# Designing an antibody Fv against a DUF1659 domain-containing protein

The target is a DUF1659 domain-containing protein from an unclassified Bacillus.

Target sequence: MMAMEVFKQSSMKLKFETGVDELGRPVYKSKTYAYVKNEATVDQVKQAADALGSLSTLPLGAIERSENFEII

Starting Fv, numbered sequentially along its heavy (H:) and light (L:) chains: VH: EVKLEESGGGLVQPGGSMKLSCAASGFTFSDYDMDWVRQSPEKGLEWVAEIWEKSYNYATNYAESVKGRFTISRDDSRSVVYLQMNNLKPEDTGIYYCTGEELQYWGQGTTLTVSS VL: DIVLTQSPASLAVSLGQRATISCRASESFLGVILNQGNWFQQKAGQPPKFLIYATDNLESGVPARFSGSGSGTDFSLIIHPVEEDDTAVYFCQQELAFIYTFGGGTKLEIK

Modelled complex:
Amino acid sequence: MMAMEVFKQSSMKLKFETGVDELGRPVYKSKTYAYVKNEATVDQVKQAADALGSLSTLPLGAIERSENFEII
Amino acid sequence: EVKLEESGGGLVQPGGSMKLSCAASGFTFSDYDMDWVRQSPEKGLEWVAEIWEKSYNYATNYAESVKGRFTISRDDSRSVVYLQMNNLKPEDTGIYYCTGEELQYWGQGTTLTVSS
Amino acid sequence: DIVLTQSPASLAVSLGQRATISCRASESFLGVILNQGNWFQQKAGQPPKFLIYATDNLESGVPARFSGSGSGTDFSLIIHPVEEDDTAVYFCQQELAFIYTFGGGTKLEIK
Repeated sequence: MMAMEVFKQSSMKLKFETGVDELGRPVYKSKTYAYVKNEATVDQVKQAADALGSLSTLPLGAIERSENFEII
Repeated sequence: EVKLEESGGGLVQPGGSMKLSCAASGFTFSDYDMDWVRQSPEKGLEWVAEIWEKSYNYATNYAESVKGRFTISRDDSRSVVYLQMNNLKPEDTGIYYCTGEELQYWGQGTTLTVSS
Repeated sequence: DIVLTQSPASLAVSLGQRATISCRASESFLGVILNQGNWFQQKAGQPPKFLIYATDNLESGVPARFSGSGSGTDFSLIIHPVEEDDTAVYFCQQELAFIYTFGGGTKLEIK
């Protein structure tokens, strides 16, 4: 019996710049959007993240995508 | 027990100013972002403003309808959040709620009426 | 930019029956994100109360007769069986990029 990856979920995290700490390093506040569609392409995720980011006056500093699979 | 108690509402003429206060207790106030949400019969529930806690440099966000006229602020030593409202318009009339923990906790509201 | 459209605006339901309230988000990019709908209950003379978060997760202390479902830009609140204590206005809500948007509300009456 072959092992299989079973898709569980995908999420995207948007990191917004909120300012700097006492040492001048960037401080981020993140929003994670769970349950991104399995079939969503990188381009679709980028477009959605940019659209979400445009709602905020804070600069969008980074977009991260995570995918989880169960091995059976 | 979490408590949020708003005050400072009342009657004001168009173009006037008003400052709302919200006293918080029952949680570590300095750890939480705080918001104002208003409600009117015509517009329903409308988010107004948010101020973040200290680790996010007290950053603020505003609804487009109030930008440039309203200022949210906080005093962590007194556990109070404020809303300074300038150049008030009749459409700003409503009940103003103080909220915390991503709208999890709500006060009872204070009523603002902007009318001649 | 984000508009949440609730339907119906009002609903009269017999005691013990099912009430269904629908919410639709206006922005198509939200079709990439599946479970971002929240529900609030507001009884007369009270502030809104958080009821359901992330489409189908009941807030602590909320009876199991409340449930939520949804996919993409569409999500629903279901109350079954309806009890007299459920008389209230119900609001859908989303938080996106630190902006909170509410639906117009649905008044539920028990007939």

Every structure and effect here comes from comparing computed predictions, and none has been measured.

## The light-chain loops and CDR-H2

Is binding lower or higher with serine in place of L:Ala97? Neither, the prediction says. This CDR-L3 residue keeps its backbone hydrogen bond to the target's Tyr33 and adds a bond to the backbone of target Leu52, without evident benefit. Alanine stays.

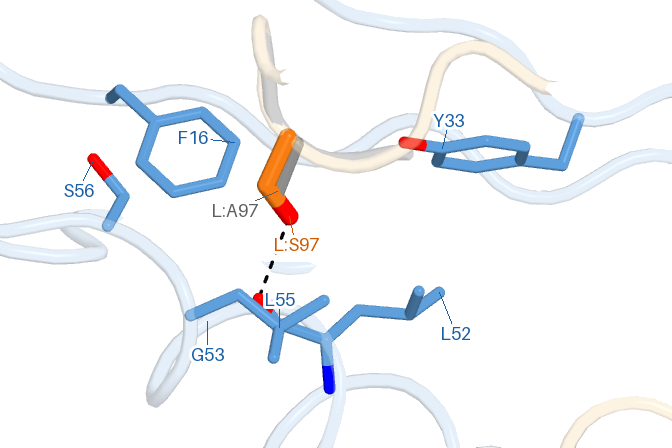
Serine replaces L:Ala97 near Tyr33 and Leu52, with the old side chain gray, the new one orange and target residues blue. Only one of the repeated predictions is pictured each time, with dashes for its possible hydrogen bonds; some don't hold up in repeat predictions, and the text doesn't count them.

Do serine in place of H:Asn57 and leucine in place of L:Ile33 make the Fv stick better? No, predicted binding stays roughly level. Asparagine only grazes target residues Thr18, Gly19 and Val20, so little is lost when serine lets go. Leucine packs against the target's Met12 and Tyr33 just as isoleucine does. Neither is kept.

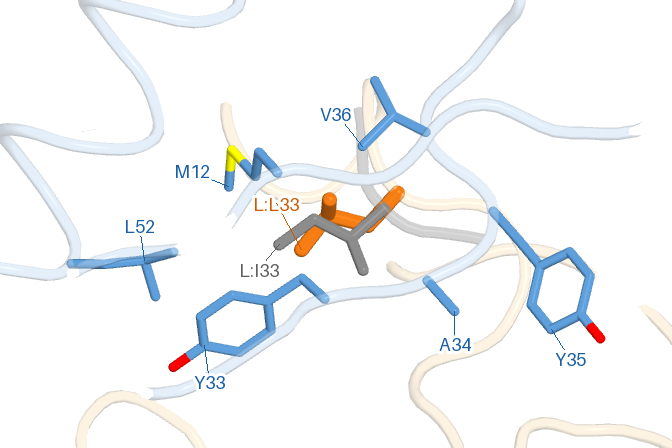
Leucine replaces L:Ile33 beside target Met12 and Tyr33.

Does phenylalanine in place of both H:Trp52 and H:Asn57 weaken binding? No, it is predicted to strengthen it, and this variant becomes the working design. H:Phe52 preserves the contacts with target Thr18, Lys29 and Leu58, while H:Phe57 lies against Gly19, Val20 and Val27. Covering that largely nonpolar stretch of strand plausibly helps, though the two CDR-H2 substitutions cannot be credited separately.

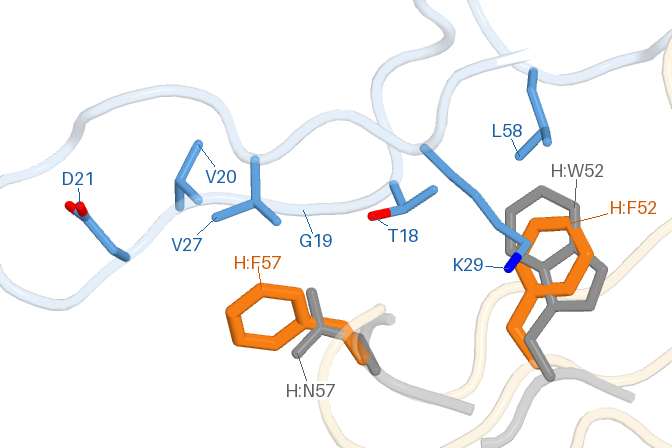
Phenylalanines replace H:Trp52 and H:Asn57 near target Thr18, Val20, Val27 and Lys29.

## Around the target's Lys29, Lys31 and Tyr33

Do alanine in place of H:Asp33 and leucine in place of L:Ala97 make a better binder? No, a far worse one by prediction, with no reliable bound arrangement. Alanine cannot form the aspartate's salt bridge to target Lys29, and leucine may crowd the spot where L:Ala97 meets target Phe16 and Tyr33. Either could contribute, and both are dropped.

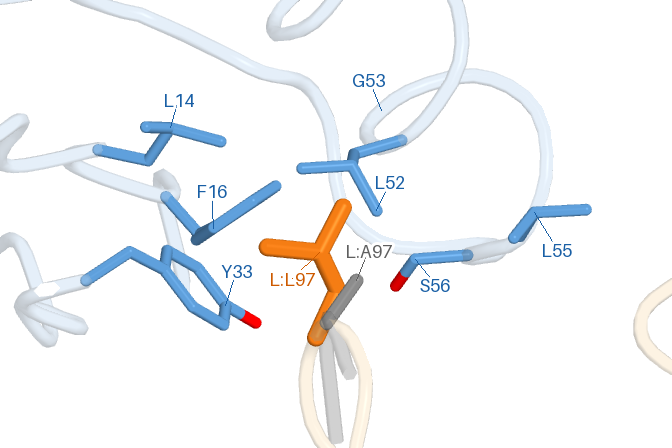
Leucine replaces L:Ala97 near target Phe16, Tyr33 and Leu52.

How does tyrosine in place of H:Phe52 affect recognition? Modelled recognition suffers, so phenylalanine stays. The ring still meets target Thr18, Lys29 and Leu58, although L:Phe98 loses Leu58 and L:Gln36 loses target Tyr35. The added hydroxyl may be awkward to accommodate, but the local contacts do not show why.

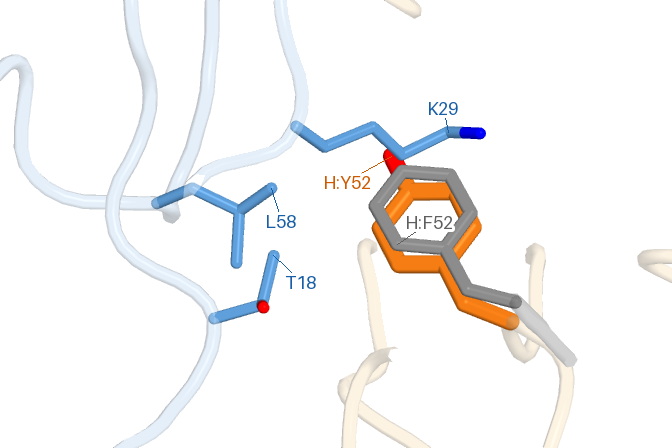
Tyrosine replaces H:Phe52 among target Thr18, Lys29 and Leu58.

Does binding rise or fall with glycine in place of H:Phe52 and alanine in place of L:Leu96? It falls sharply in the prediction, and the variant is set aside. Glycine gives up the ring's contacts, while alanine only brushes the target's Tyr33 and Leu52, where leucine packs. Stripping side chains from two sites at once probably leaves too much surface uncovered.

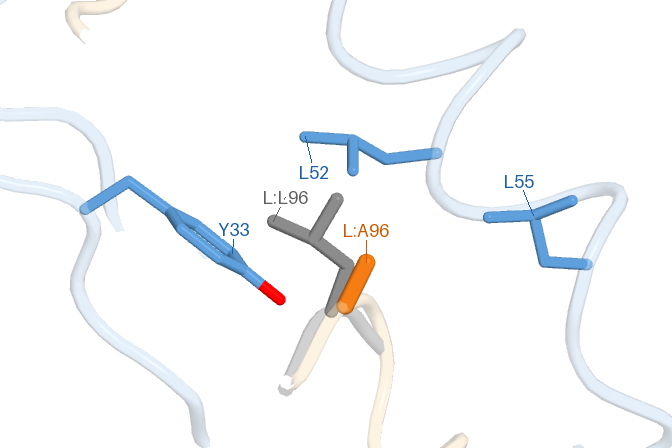
Alanine replaces L:Leu96 near target Tyr33, Leu52 and Leu55.

Does arginine in place of H:Asp33 tighten the grip? No, predicted binding hardly moves, and aspartate stays. The salt bridge to target Lys29 disappears, as does the one from H:Glu102 to target Lys31. New CDR-L1 contacts with the target's Ala40, Gln47 and Leu52 may compensate. The Lys29 bridge thus appears dispensable, at least here.

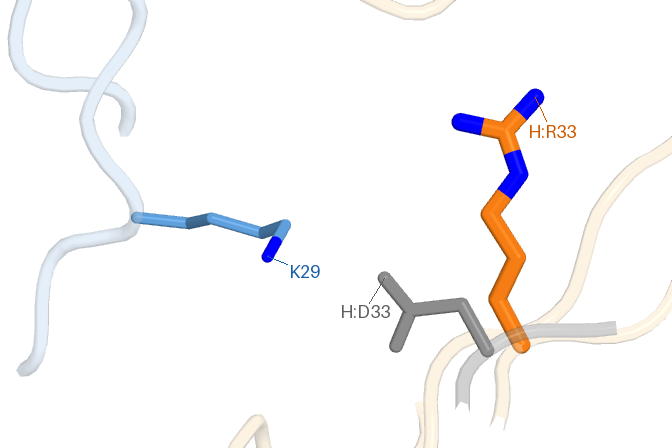
Arginine replaces H:Asp33 near target Lys29.

Is binding poorer with tryptophan in place of H:Phe52 and aspartate in place of L:Phe98? Yes, it is predicted to be, and neither is adopted. Tryptophan touches the same residues as phenylalanine. Aspartate, however, trades packing against target Phe16, Lys29, Lys31 and Leu58 for contact and a hydrogen bond with Ser56. That lost packing is the likelier cause: lysines have long nonpolar stems, so a ring can suit them well.

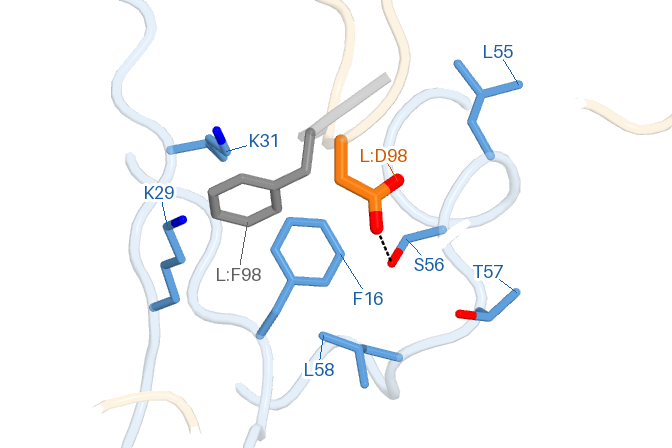
Aspartate replaces L:Phe98 near target Phe16, Lys29, Lys31 and Ser56.

Do histidine in place of L:Ile33 and lysine in place of L:Leu96 improve the binder? Yes, the prediction favors them, and both join the working design. Histidine keeps contact with target Tyr33 and Val36 and also reaches Met12. Lysine packs against Tyr33 and Leu52 as leucine does, presumably through its stem. L:Phe29 and L:Leu30 gain contacts with the target's helical Leu55 and Gln47, so the benefit may be spread across CDR-L1.

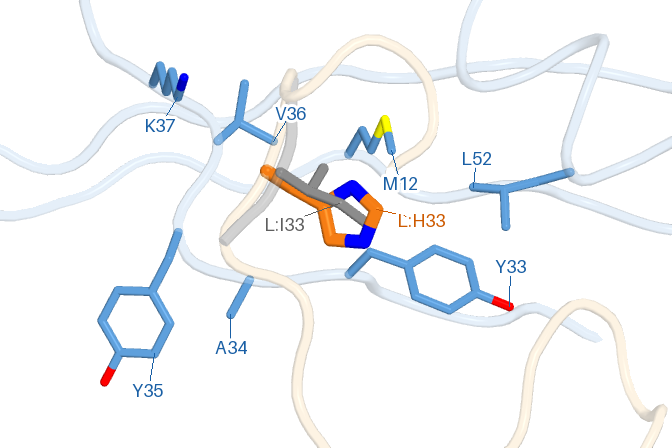
Histidine replaces L:Ile33 near target Met12, Tyr33 and Val36.

What happens to recognition with tryptophan in place of H:Asp33 and aspartate in place of H:Glu102? It declines in the prediction, and both are discarded. Tryptophan packs against target Lys29, whose salt bridge passes to H:Glu53. In CDR-H3, the shorter aspartate scarcely reaches target Lys31 and loses that bridge. These contacts do not establish which substitution is responsible.

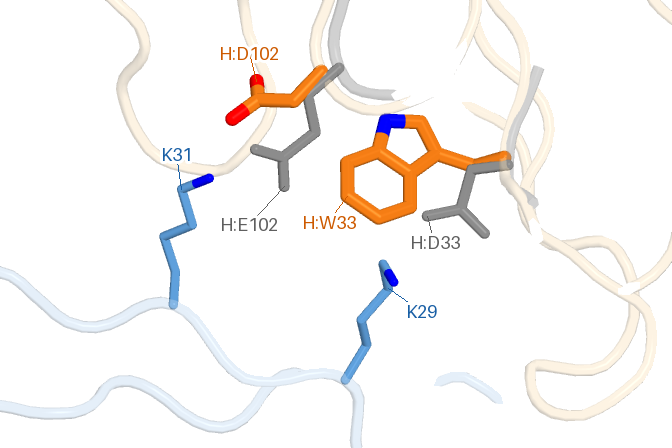
Tryptophan replaces H:Asp33 and aspartate replaces H:Glu102 near target Lys29 and Lys31.

## The Thr18 and Leu58 patch and the CDR-L1 surface

Is binding lower or higher with isoleucine in place of H:Ala59? Higher, as computed, and the working design takes it on. Alanine touches only target Thr18, whereas isoleucine spans Thr18 and Leu58. H:Tyr56 and H:Phe57 also gain packing, while hydrogen bonds to target Thr18 and Thr57 are lost. A fuller fit over this patch seems to outweigh those bonds.

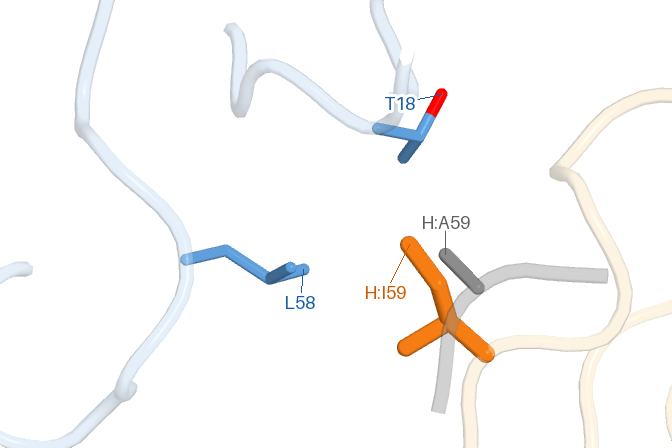
Isoleucine replaces H:Ala59 beside target Thr18 and Leu58.

Do asparagine in place of L:Leu30 and leucine in place of L:Phe98 help the Fv hold on? No, predicted binding worsens, and neither is kept. Asparagine still meets target Gln47. Leucine retains target Phe16, Lys31 and Leu58 but misses Lys29, and L:Val32 loses its backbone hydrogen bond with target Lys37. This again hints that the ring at L:98 matters, without isolating it.

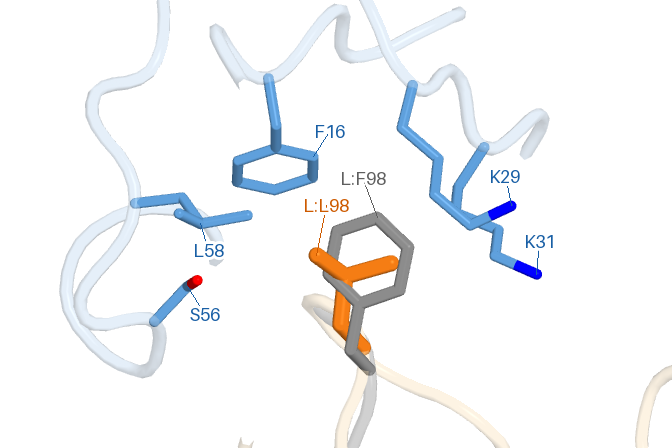
Leucine replaces L:Phe98 among target Phe16, Lys29, Lys31 and Leu58.

Do phenylalanine in place of H:Asp33 and tyrosine in place of L:Gly31 cost any binding? Yes, the predicted loss is large, and the variant is dropped. Phenylalanine swaps the salt bridge for packing on target Lys29. Where glycine grazes target Lys37, tyrosine forms a backbone hydrogen bond with it and reaches Ala40 and Gln44. Yet L:Phe29, L:Leu30 and L:Gln36 each lose a contact, suggesting that the added bulk may displace CDR-L1.

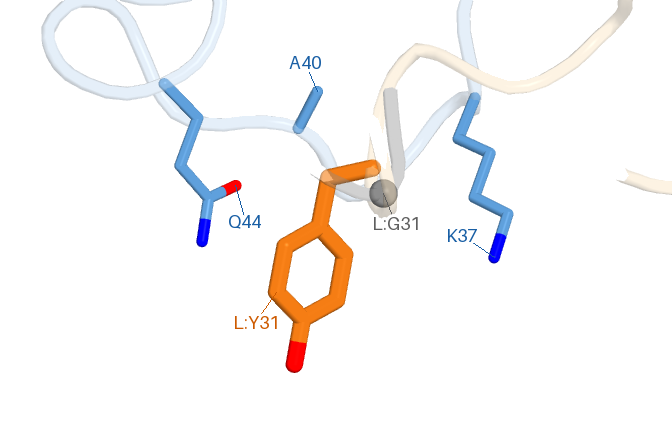
Tyrosine replaces L:Gly31 near target Lys37, Ala40 and Gln44.

## Flanking contacts on both chains

Do leucine in place of H:Phe52 and asparagine in place of H:Glu102 make a better binder? No, it is predicted to be no different, so the working design stands. Leucine loses target Lys29 and Leu58 and just brushes Thr18, while asparagine gives up the Lys31 salt bridge. The contacts leave this tolerance unexplained, though H:Ile59 may now cover Leu58 well enough.

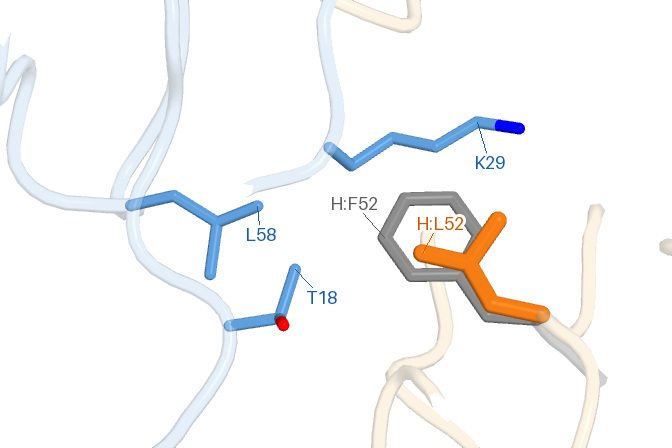
Leucine replaces H:Phe52 near target Thr18, Lys29 and Leu58.

How do proline in place of L:Gln36 and leucine in place of L:Lys96 affect recognition? It looks essentially the same in the prediction, and neither is adopted. Proline keeps target Tyr33 but loses Tyr35 and the hydrogen bond to Ala34's backbone. Leucine packs against Tyr33 and Leu52 like lysine, suggesting that reach matters more than charge at L:96.

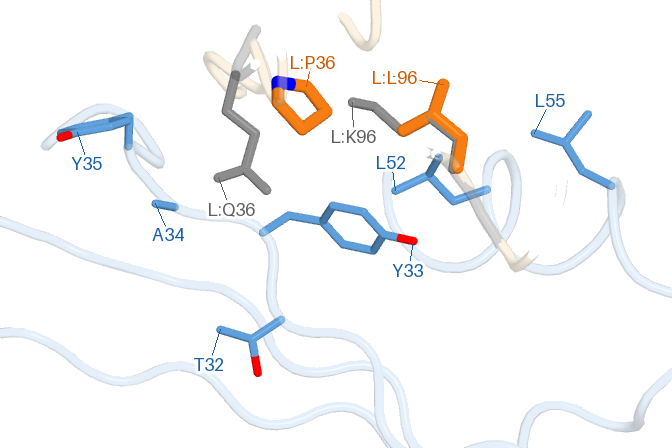
Proline replaces L:Gln36 and leucine replaces L:Lys96 near target Tyr33, Tyr35 and Leu52.

Does binding go up or down with tyrosine in place of L:Phe29? Neither, by prediction, and phenylalanine stays. It rests on the target helix at Ala51, Leu52 and Leu55, whereas tyrosine finds no stable contact. A hydroxyl might suit that nonpolar face poorly, but the contacts do not explain why losing them costs so little.

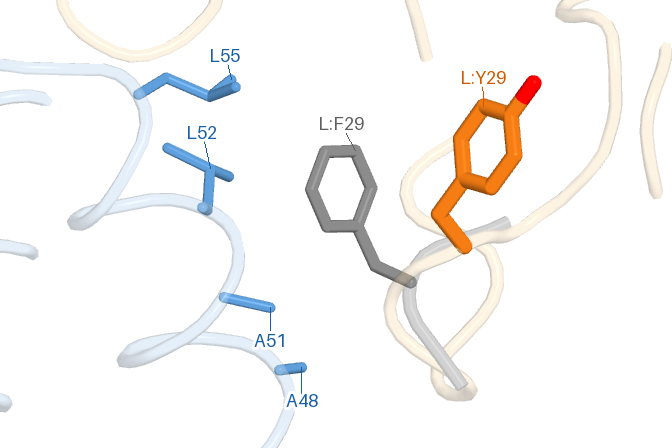
Tyrosine replaces L:Phe29 near target Ala51, Leu52 and Leu55.

Do asparagine in place of H:Tyr56 and arginine in place of H:Ile59 make the Fv stick better? No, computed binding stays about where it is, and both are left out. Asparagine loses target Val27 but keeps Thr18 and Lys29. Arginine still spans Thr18 and Leu58, and both new residues hydrogen-bond to Thr18. Long polar side chains can apparently cover this patch too.

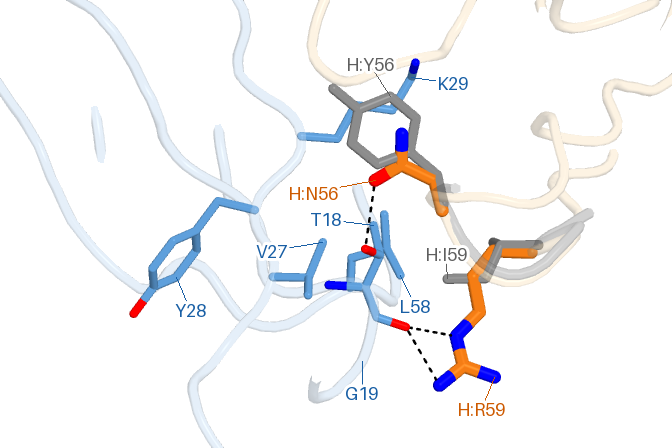
Asparagine replaces H:Tyr56 and arginine replaces H:Ile59 near target Thr18, Val27, Lys29 and Leu58.

## What the target asks of a binder

The best design carries H:Phe52, H:Phe57, H:Ile59, L:His33 and L:Lys96. It is predicted to bind far better than the starting Fv, with a confidently modelled interface.

Its sequence: VH: EVKLEESGGGLVQPGGSMKLSCAASGFTFSDYDMDWVRQSPEKGLEWVAEIFEKSYFYITNYAESVKGRFTISRDDSRSVVYLQMNNLKPEDTGIYYCTGEELQYWGQGTTLTVSS VL: DIVLTQSPASLAVSLGQRATISCRASESFLGVHLNQGNWFQQKAGQPPKFLIYATDNLESGVPARFSGSGSGTDFSLIIHPVEEDDTAVYFCQQEKAFIYTFGGGTKLEIK

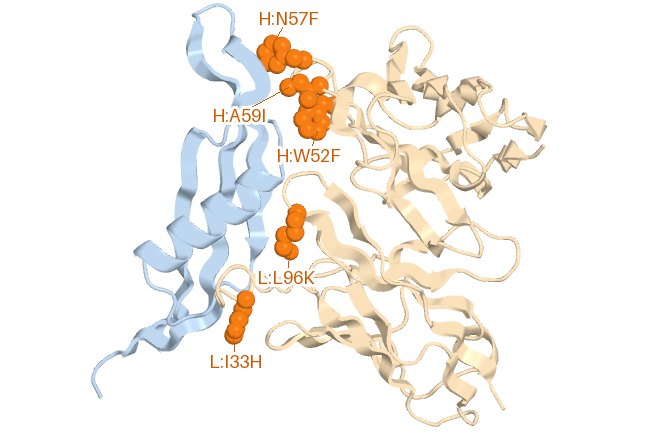
The final complex shows the target in pale blue, the binder in pale orange and side chains that differ from the start as orange spheres.

The predictions favor broad side-chain coverage from CDR-H2: a ring at H:57 over the target's Thr18, Gly19 and Val27, and a residue at H:59 long enough to span Thr18 and Leu58. At H:52 they prefer phenylalanine to tyrosine, though leucine is tolerated in one pairing.

In CDR-L3, they favor phenylalanine at L:98 against target Phe16, Lys29, Lys31 and Leu58, a small residue at L:97, and leucine or lysine at L:96 against Tyr33 and Leu52. CDR-L1 does best with histidine at L:33, tested only alongside L:Lys96, and with glycine kept at L:31 beside L:Val32's backbone bond to target Lys37. The salt bridges from H:Asp33 and H:Glu102 remain, but neither appears essential.

The predictions argue against aromatics at H:33, bulk at L:31 or L:97, replacing L:Phe98, and shrinking H:52 and L:96 together, although all these warnings come from paired substitutions. Overall, this target seems to reward well-fitted packing more than extra hydrogen bonds.